# Nanobody variants against a putative pterin-4-alpha-carbinolamine dehydratase

Target, a putative pterin-4-alpha-carbinolamine dehydratase from Actinomycetes: MSEKLTDQQVLDAGLTGWATHDDALHVRFDTGDFAKALALVDAIGAVAEELNHHPDLELGWGRVEVHLTSHDVGGITGRDLTLARRIDELATEAGVRASP

Starting nanobody, numbered sequentially: EVQVVESGGGLVQPGGSLRLSCAASGFSFSGGFVALGWYRQAPGNQHERVAIIYSAGRTSYPDSVKGRFTISRDNAKNTGYLQMNSLKSEDTAVYYCAAESEDHLGHRYWGQGTQVTVSS

A model of the two together, with the target as the first chain:
């Protein structure tokens, strides 16, 4: 069972590139073209299915925006942290950088 | 407390094989576990994931090692494995295993690393 994490617990996770606001984790990846953005979204979706925890995603030309929260508790939980780490690994494997 | 310990690294010629082991304690691969991953880091580089196995048994590999590396686990021994075949000089790195548990904080637990050197 997951419970809502404190701001300090989220900070302690060390998710470089992710912003915390509105009780959610946020990141933007600049992918350089639409094909890379779509491929990253597909990879994120596959991992979300494996983990049974799903992000909100925005796909545009050359970008992917990711928003993570746990709606059942209205905030960030360990499930969000786990998915965020995996998403960072996927982005790294694809040669994609988080945008400030 | 959860711990993972790698073993099996060493020096091998190009084209050779090694099998790495990741012994876990403080949790069970049969439950309470999200995923076990193998990562590598060469000097000057960030960690690169080279294999992952999820609790349901599905696996994933990056293109750089697909077809050459195989991740597996033996739940009875609480041990994960990385079989590395057709090794190349670019596979030289410190290899780490990392386990993710189902605890409330989503912790990931790293081993100490084991050196793999592929050199003629």

Every structure and effect described here is a computed prediction, not a measurement.

1. The thing to know about H104→Y is that it is predicted to weaken the interaction with the target. H104, in the binder's CDR3, only grazes target M1, E3, L5 and G78. With tyrosine the model cannot place the binder reliably, so the larger ring may fit poorly beside this mostly loop-built patch. The starting sequence remains the working design.

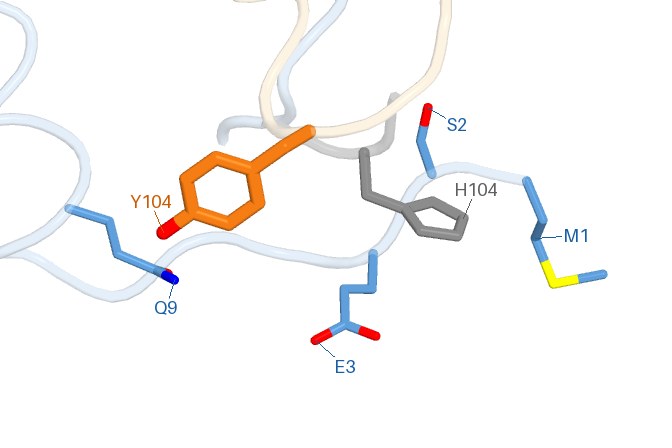
H104→Y laid onto the earlier pose, with the old side chain gray, the new one orange and target M1, S2, E3 and Q9 blue. Dashes in these pictures mark polar contacts in a single prediction; the text goes by what most predictions agree on, which may be fewer bonds.

2. The model says A35→D weakens the interface. This CDR1 alanine lightly touches target R86, so an acid might seem a natural partner, but the variant has no dependable pose. The site may lack the room or the access to water that a carboxylate needs. A35 stays.

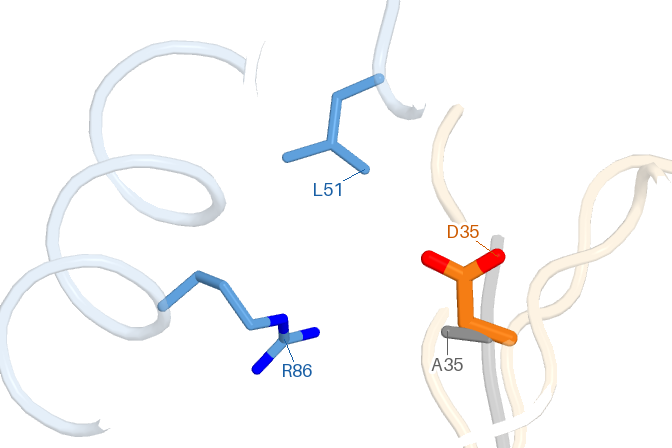
A35→D laid onto the earlier pose, with target L51 and R86.

3. After R108→Y, the binder is predicted to hold the target more loosely than the working design does. R108, in CDR3, lies against target R85 and forms a salt bridge with E89, despite the nearby positive charges of R85 and R86. Tyrosine removes that repulsion but cannot form the bridge, and the pose becomes uncertain. The bridge probably outweighs the repulsion, and R108 is kept.

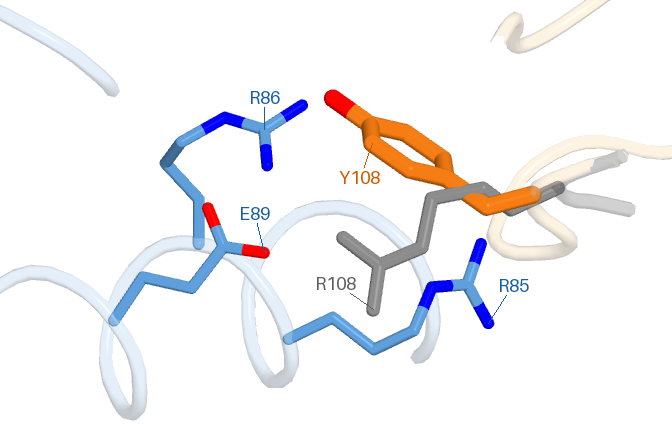
R108→Y laid onto the earlier pose, with target R85, R86 and E89.

4. The main point about E100→I is that it weakens the predicted interaction. The CDR3 glutamate forms a salt bridge with target R86. Isoleucine offers that charge only a hydrocarbon surface, which may be why the model finds no settled pose. The mutation is dropped.

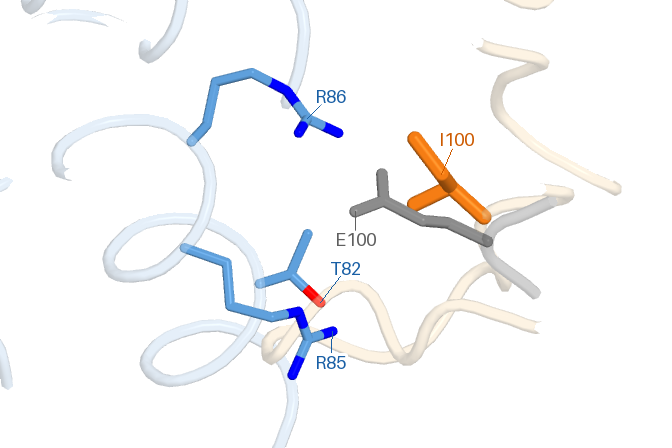
E100→I laid onto the earlier pose, with target T82, R85 and R86.

5. The model says R58→Y and G106→E together weaken the interface. R58, in CDR2, rests on target E50 and pairs with its charge, while G106, in CDR3, makes a backbone hydrogen bond to target R85. The variant cannot be placed with confidence. Losing the salt bridge or crowding the backbone contact could each be responsible, and neither mutation is kept.

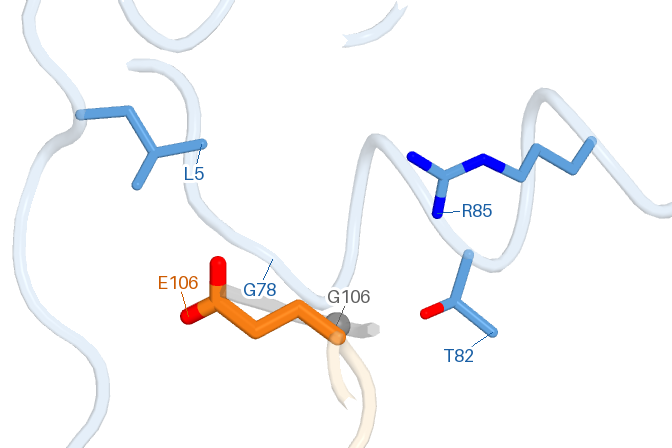
G106→E, with target L5, G78, T82 and R85.

6. After R108→I, the binder is expected to grip the target more loosely than the working design does. No reliable pose emerges. Isoleucine, like tyrosine, might supply some packing against target R85 but has no charge to offer target E89. The two results suggest that nonpolar contact alone cannot replace this arginine, which stays.

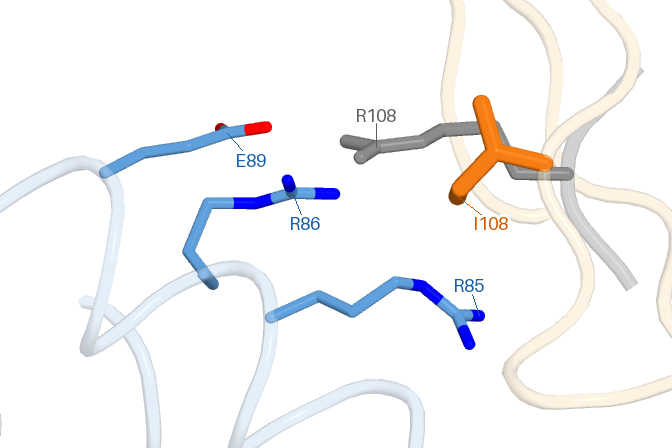
R108→I laid onto the earlier pose, with target R85, R86 and E89.

7. The thing to know about H107→L is that it is predicted to strengthen the interaction. Both residues at this CDR3 position only brush target R85, so the contacts do not explain the gain. Leucine may help shape the loop between binder G106 and R108, which both engage the target. L107 enters the working design.

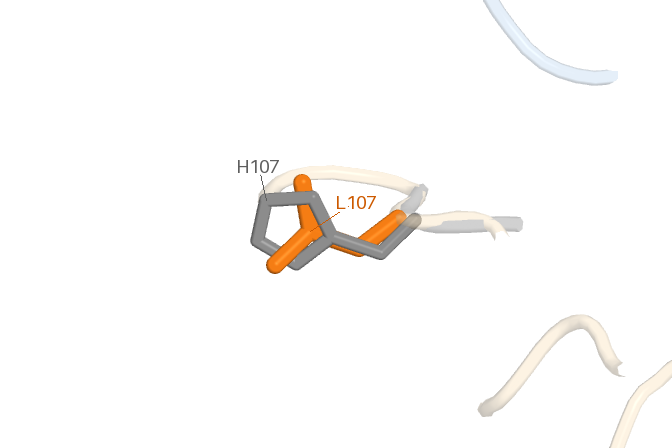
H107→L, with no target residue close enough to be drawn.

8. The model says A56→S and H104→P together strengthen the interface. In CDR2, the serine turns alanine's faint contact with target E50 into a hydrogen bond. In CDR3, H104 has no steady contact in the working design, whereas proline lightly touches target L5 and G78 and may stiffen the loop. The trial cannot divide the credit, and both mutations are carried forward.

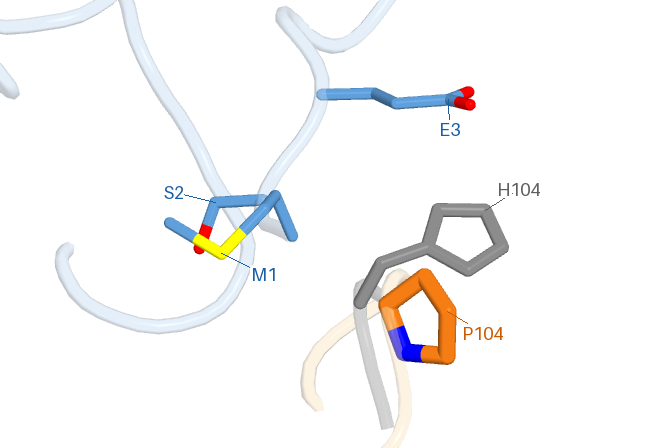
H104→P, with target M1, S2 and E3.

9. After Y54→R and E100→D, the binder is predicted to hold on far more loosely than the working design does. Y54, in CDR2, lies against target E50, L51 and R86, and binder E100 now bridges to both target R85 and R86. The variant has no trustworthy pose. Arginine may be repelled by R86, and the shorter aspartate may fall short of its partners, but the effects cannot be separated. Both mutations are dropped.

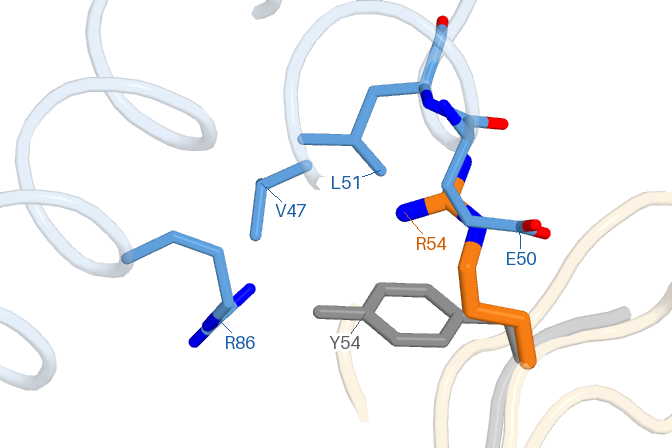
Y54→R laid onto the earlier pose, with target V47, E50, L51 and R86.

10. The main point about L107→G is that it greatly weakens the predicted interaction. Leucine only skims target R85, so lost contact hardly explains why the pose becomes uncertain. With leucine ahead of histidine and far ahead of glycine, a plausible reading is that a hydrophobic side chain supports CDR3, while glycine leaves it too flexible. L107 stays.

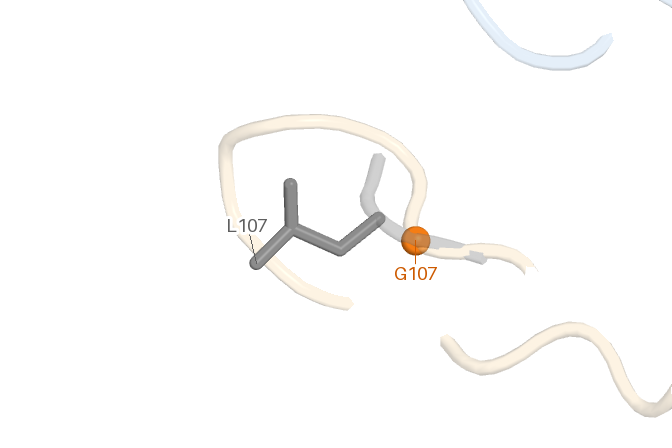
L107→G, with no target residue close enough to be drawn.

11. The model says G31→S leaves the interface about as strong as before. Neither residue at this CDR1 position makes steady contact with the target, which is consistent with a small polar side chain being tolerated. The working design keeps G31.

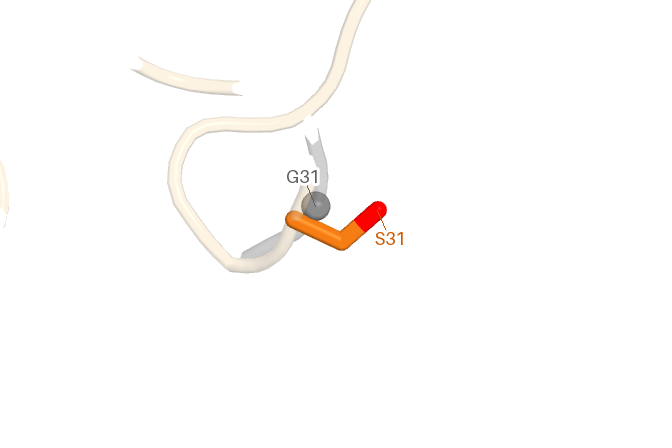
G31→S, with no target residue close enough to be drawn.

12. After G106→R, the binder's predicted hold is far looser than the working design's. Glycine's backbone hydrogen bonds to target R85, and the arginine variant cannot be placed reliably. Charge repulsion may contribute, but glutamate here was also part of a losing pair in trial 5. The position may simply need glycine's small size or backbone freedom, and G106 is retained.

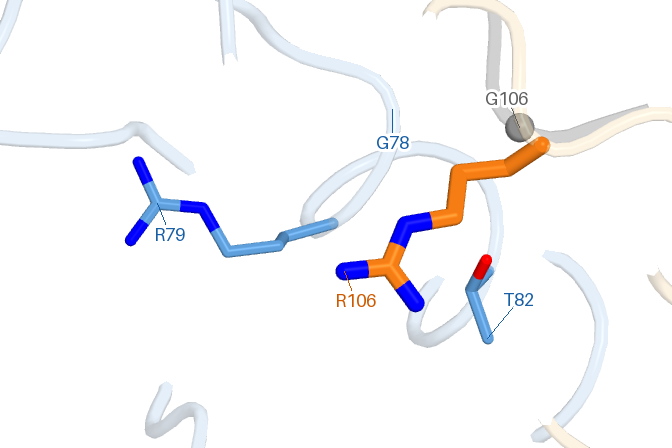
G106→R, with target G78, R79 and T82.

13. The thing to know about Y54→I with P104→Q is that the pair greatly weakens the modelled interaction. Isoleucine still meets target E50 and L51 but loses R86, and glutamine gives up proline's light contact with target L5 and G78. Elsewhere, binder V34, S56 and E100 gain packing against target T82, E50 and R85 respectively, while binder framework residue Y39 loses its packing on target E89. The interface appears to shift without making up for its losses. Neither mutation can be blamed alone, and neither is kept.

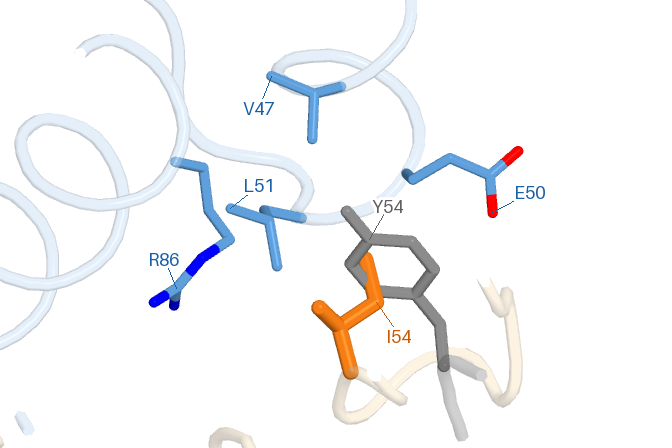
Y54→I, with target V47, E50, L51 and R86.

14. The model says Y54→H weakens the interface sharply. No convincing pose remains, and this time position 54 is changed alone. Histidine is aromatic but smaller and more polar than tyrosine, so it probably cannot cover target E50, L51 and R86 as well. A need for a broad ring also fits the arginine and isoleucine variants. Y54 stays.

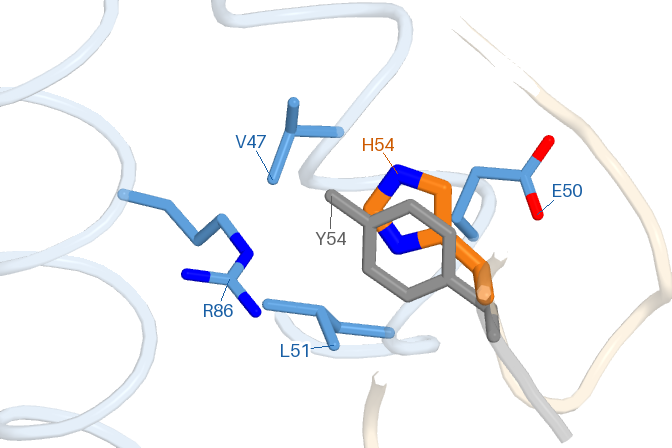
Y54→H, with target V47, E50, L51 and R86.

15. After L105→Y, the binder is predicted to hold the target more loosely than the working design does. This CDR3 leucine makes glancing contacts with target L5, Q9, G78 and L81, whereas tyrosine settles against Q9 alone. A light aliphatic fit near the target's leucines seems to be worth more than firmer contact with the polar glutamine. L105 is kept.

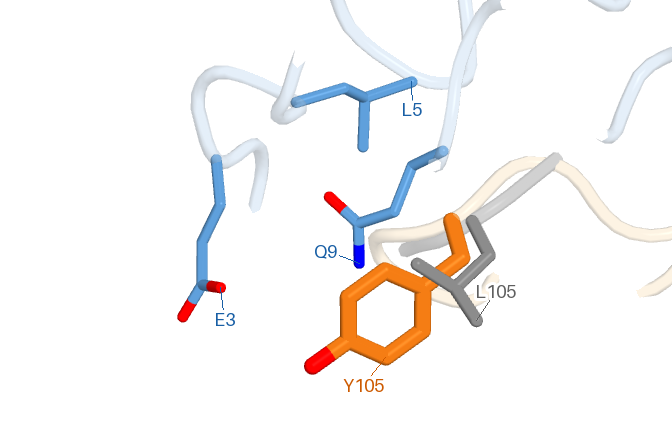
L105→Y, with target E3, L5 and Q9.

16. The main point about P104→Y is that it greatly weakens the predicted interaction. Proline sits lightly against target L5 and G78, and with tyrosine the binder's placement is again uncertain. Tyrosine has now lost to both histidine and proline, which suggests that its bulk is unwelcome. Losing proline's backbone restraint may add to the cost. P104 stays.

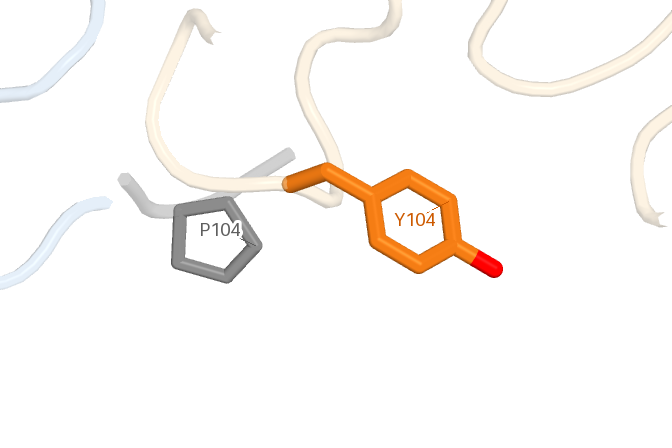
P104→Y laid onto the earlier pose, with no target residue close enough to be drawn.

17. The model says E102→D strengthens the interface. Neither acid at this CDR3 position touches the target consistently, so the contacts offer no explanation. Aspartate keeps the charge on a shorter side chain and might favor a useful turn in the loop. D102 joins the working design.

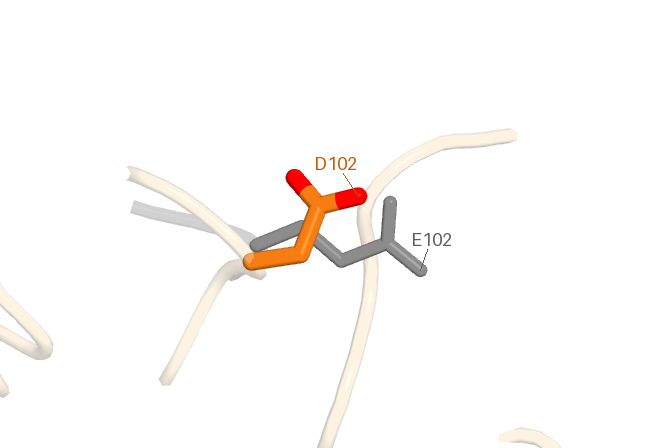
E102→D, with no target residue close enough to be drawn.

18. After E100→W, the binder is expected to hold on far more loosely than the working design does. Glutamate forms salt bridges with target R85 and R86, while the bulky, neutral tryptophan can form neither and yields no reliable pose. As with isoleucine in trial 4, the missing negative charge is a likely cause. E100 stays.

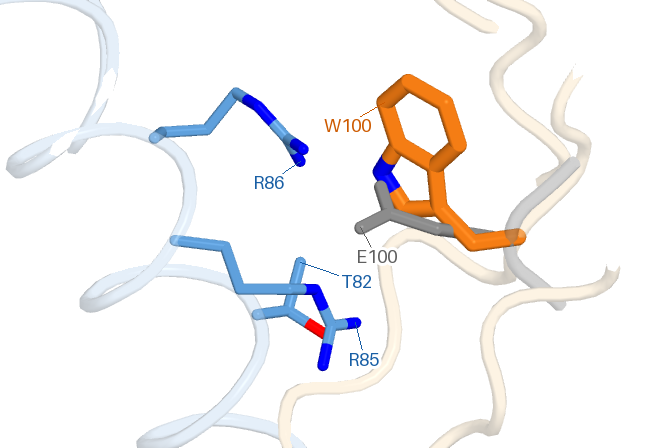
E100→W laid onto the earlier pose, with target T82, R85 and R86.

The best design overall is the one from trial 17, carrying A56→S, E102→D, H104→P and H107→L. It ranks far above the starting nanobody in the predictions, and its modelled interface is moderately confident.

Final nanobody: EVQVVESGGGLVQPGGSLRLSCAASGFSFSGGFVALGWYRQAPGNQHERVAIIYSSGRTSYPDSVKGRFTISRDNAKNTGYLQMNSLKSEDTAVYYCAAESDDPLGLRYWGQGTQVTVSS

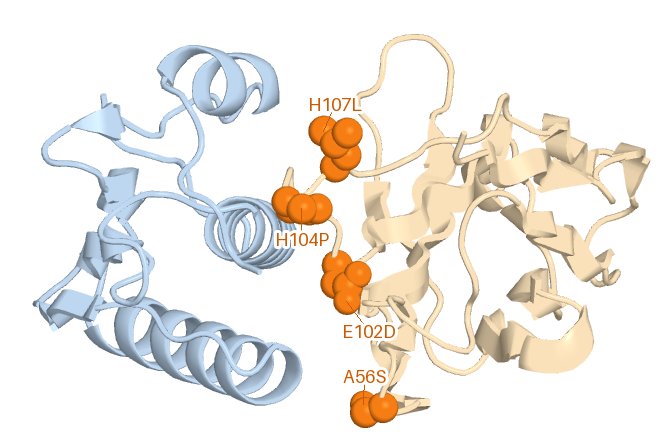
The whole final complex, with the target pale blue, the binder pale orange and the side chains that differ from the start as orange spheres.

The predictions favor a binder that matches the mixed charges on the target helix bearing R85, R86, E89 and E93. Binder position 100 is best as glutamate, pairing with both arginines, and 106 as glycine, whose backbone bonds to target R85. Position 108 is best as arginine, which reaches target E89 despite the like charges nearby. The binder's framework also takes part: Y39 hydrogen bonds to target E89, and R49 forms salt bridges with E89 and E93. CDR2 residue I52 rests against target R86, although it, Y39 and R49 are untested by mutation.

Around target E50 and L51, the predictions favor tyrosine at binder position 54, where the ring also reaches target R86. Binder S56 hydrogen bonds to E50, and binder R58 lies against it without the starting salt bridge, though both positions are tested only in paired mutations. Within CDR3, the favored residues include D102, P104, L105 and L107, which touch the target lightly or not at all and may act partly through loop shape.

The predictions disfavor hydrophobic replacements for the binder's charges at 100 and 108, aspartate at 35, histidine at 54, tyrosine at 104 or 105, a long charged side chain at 106 and glycine at 107.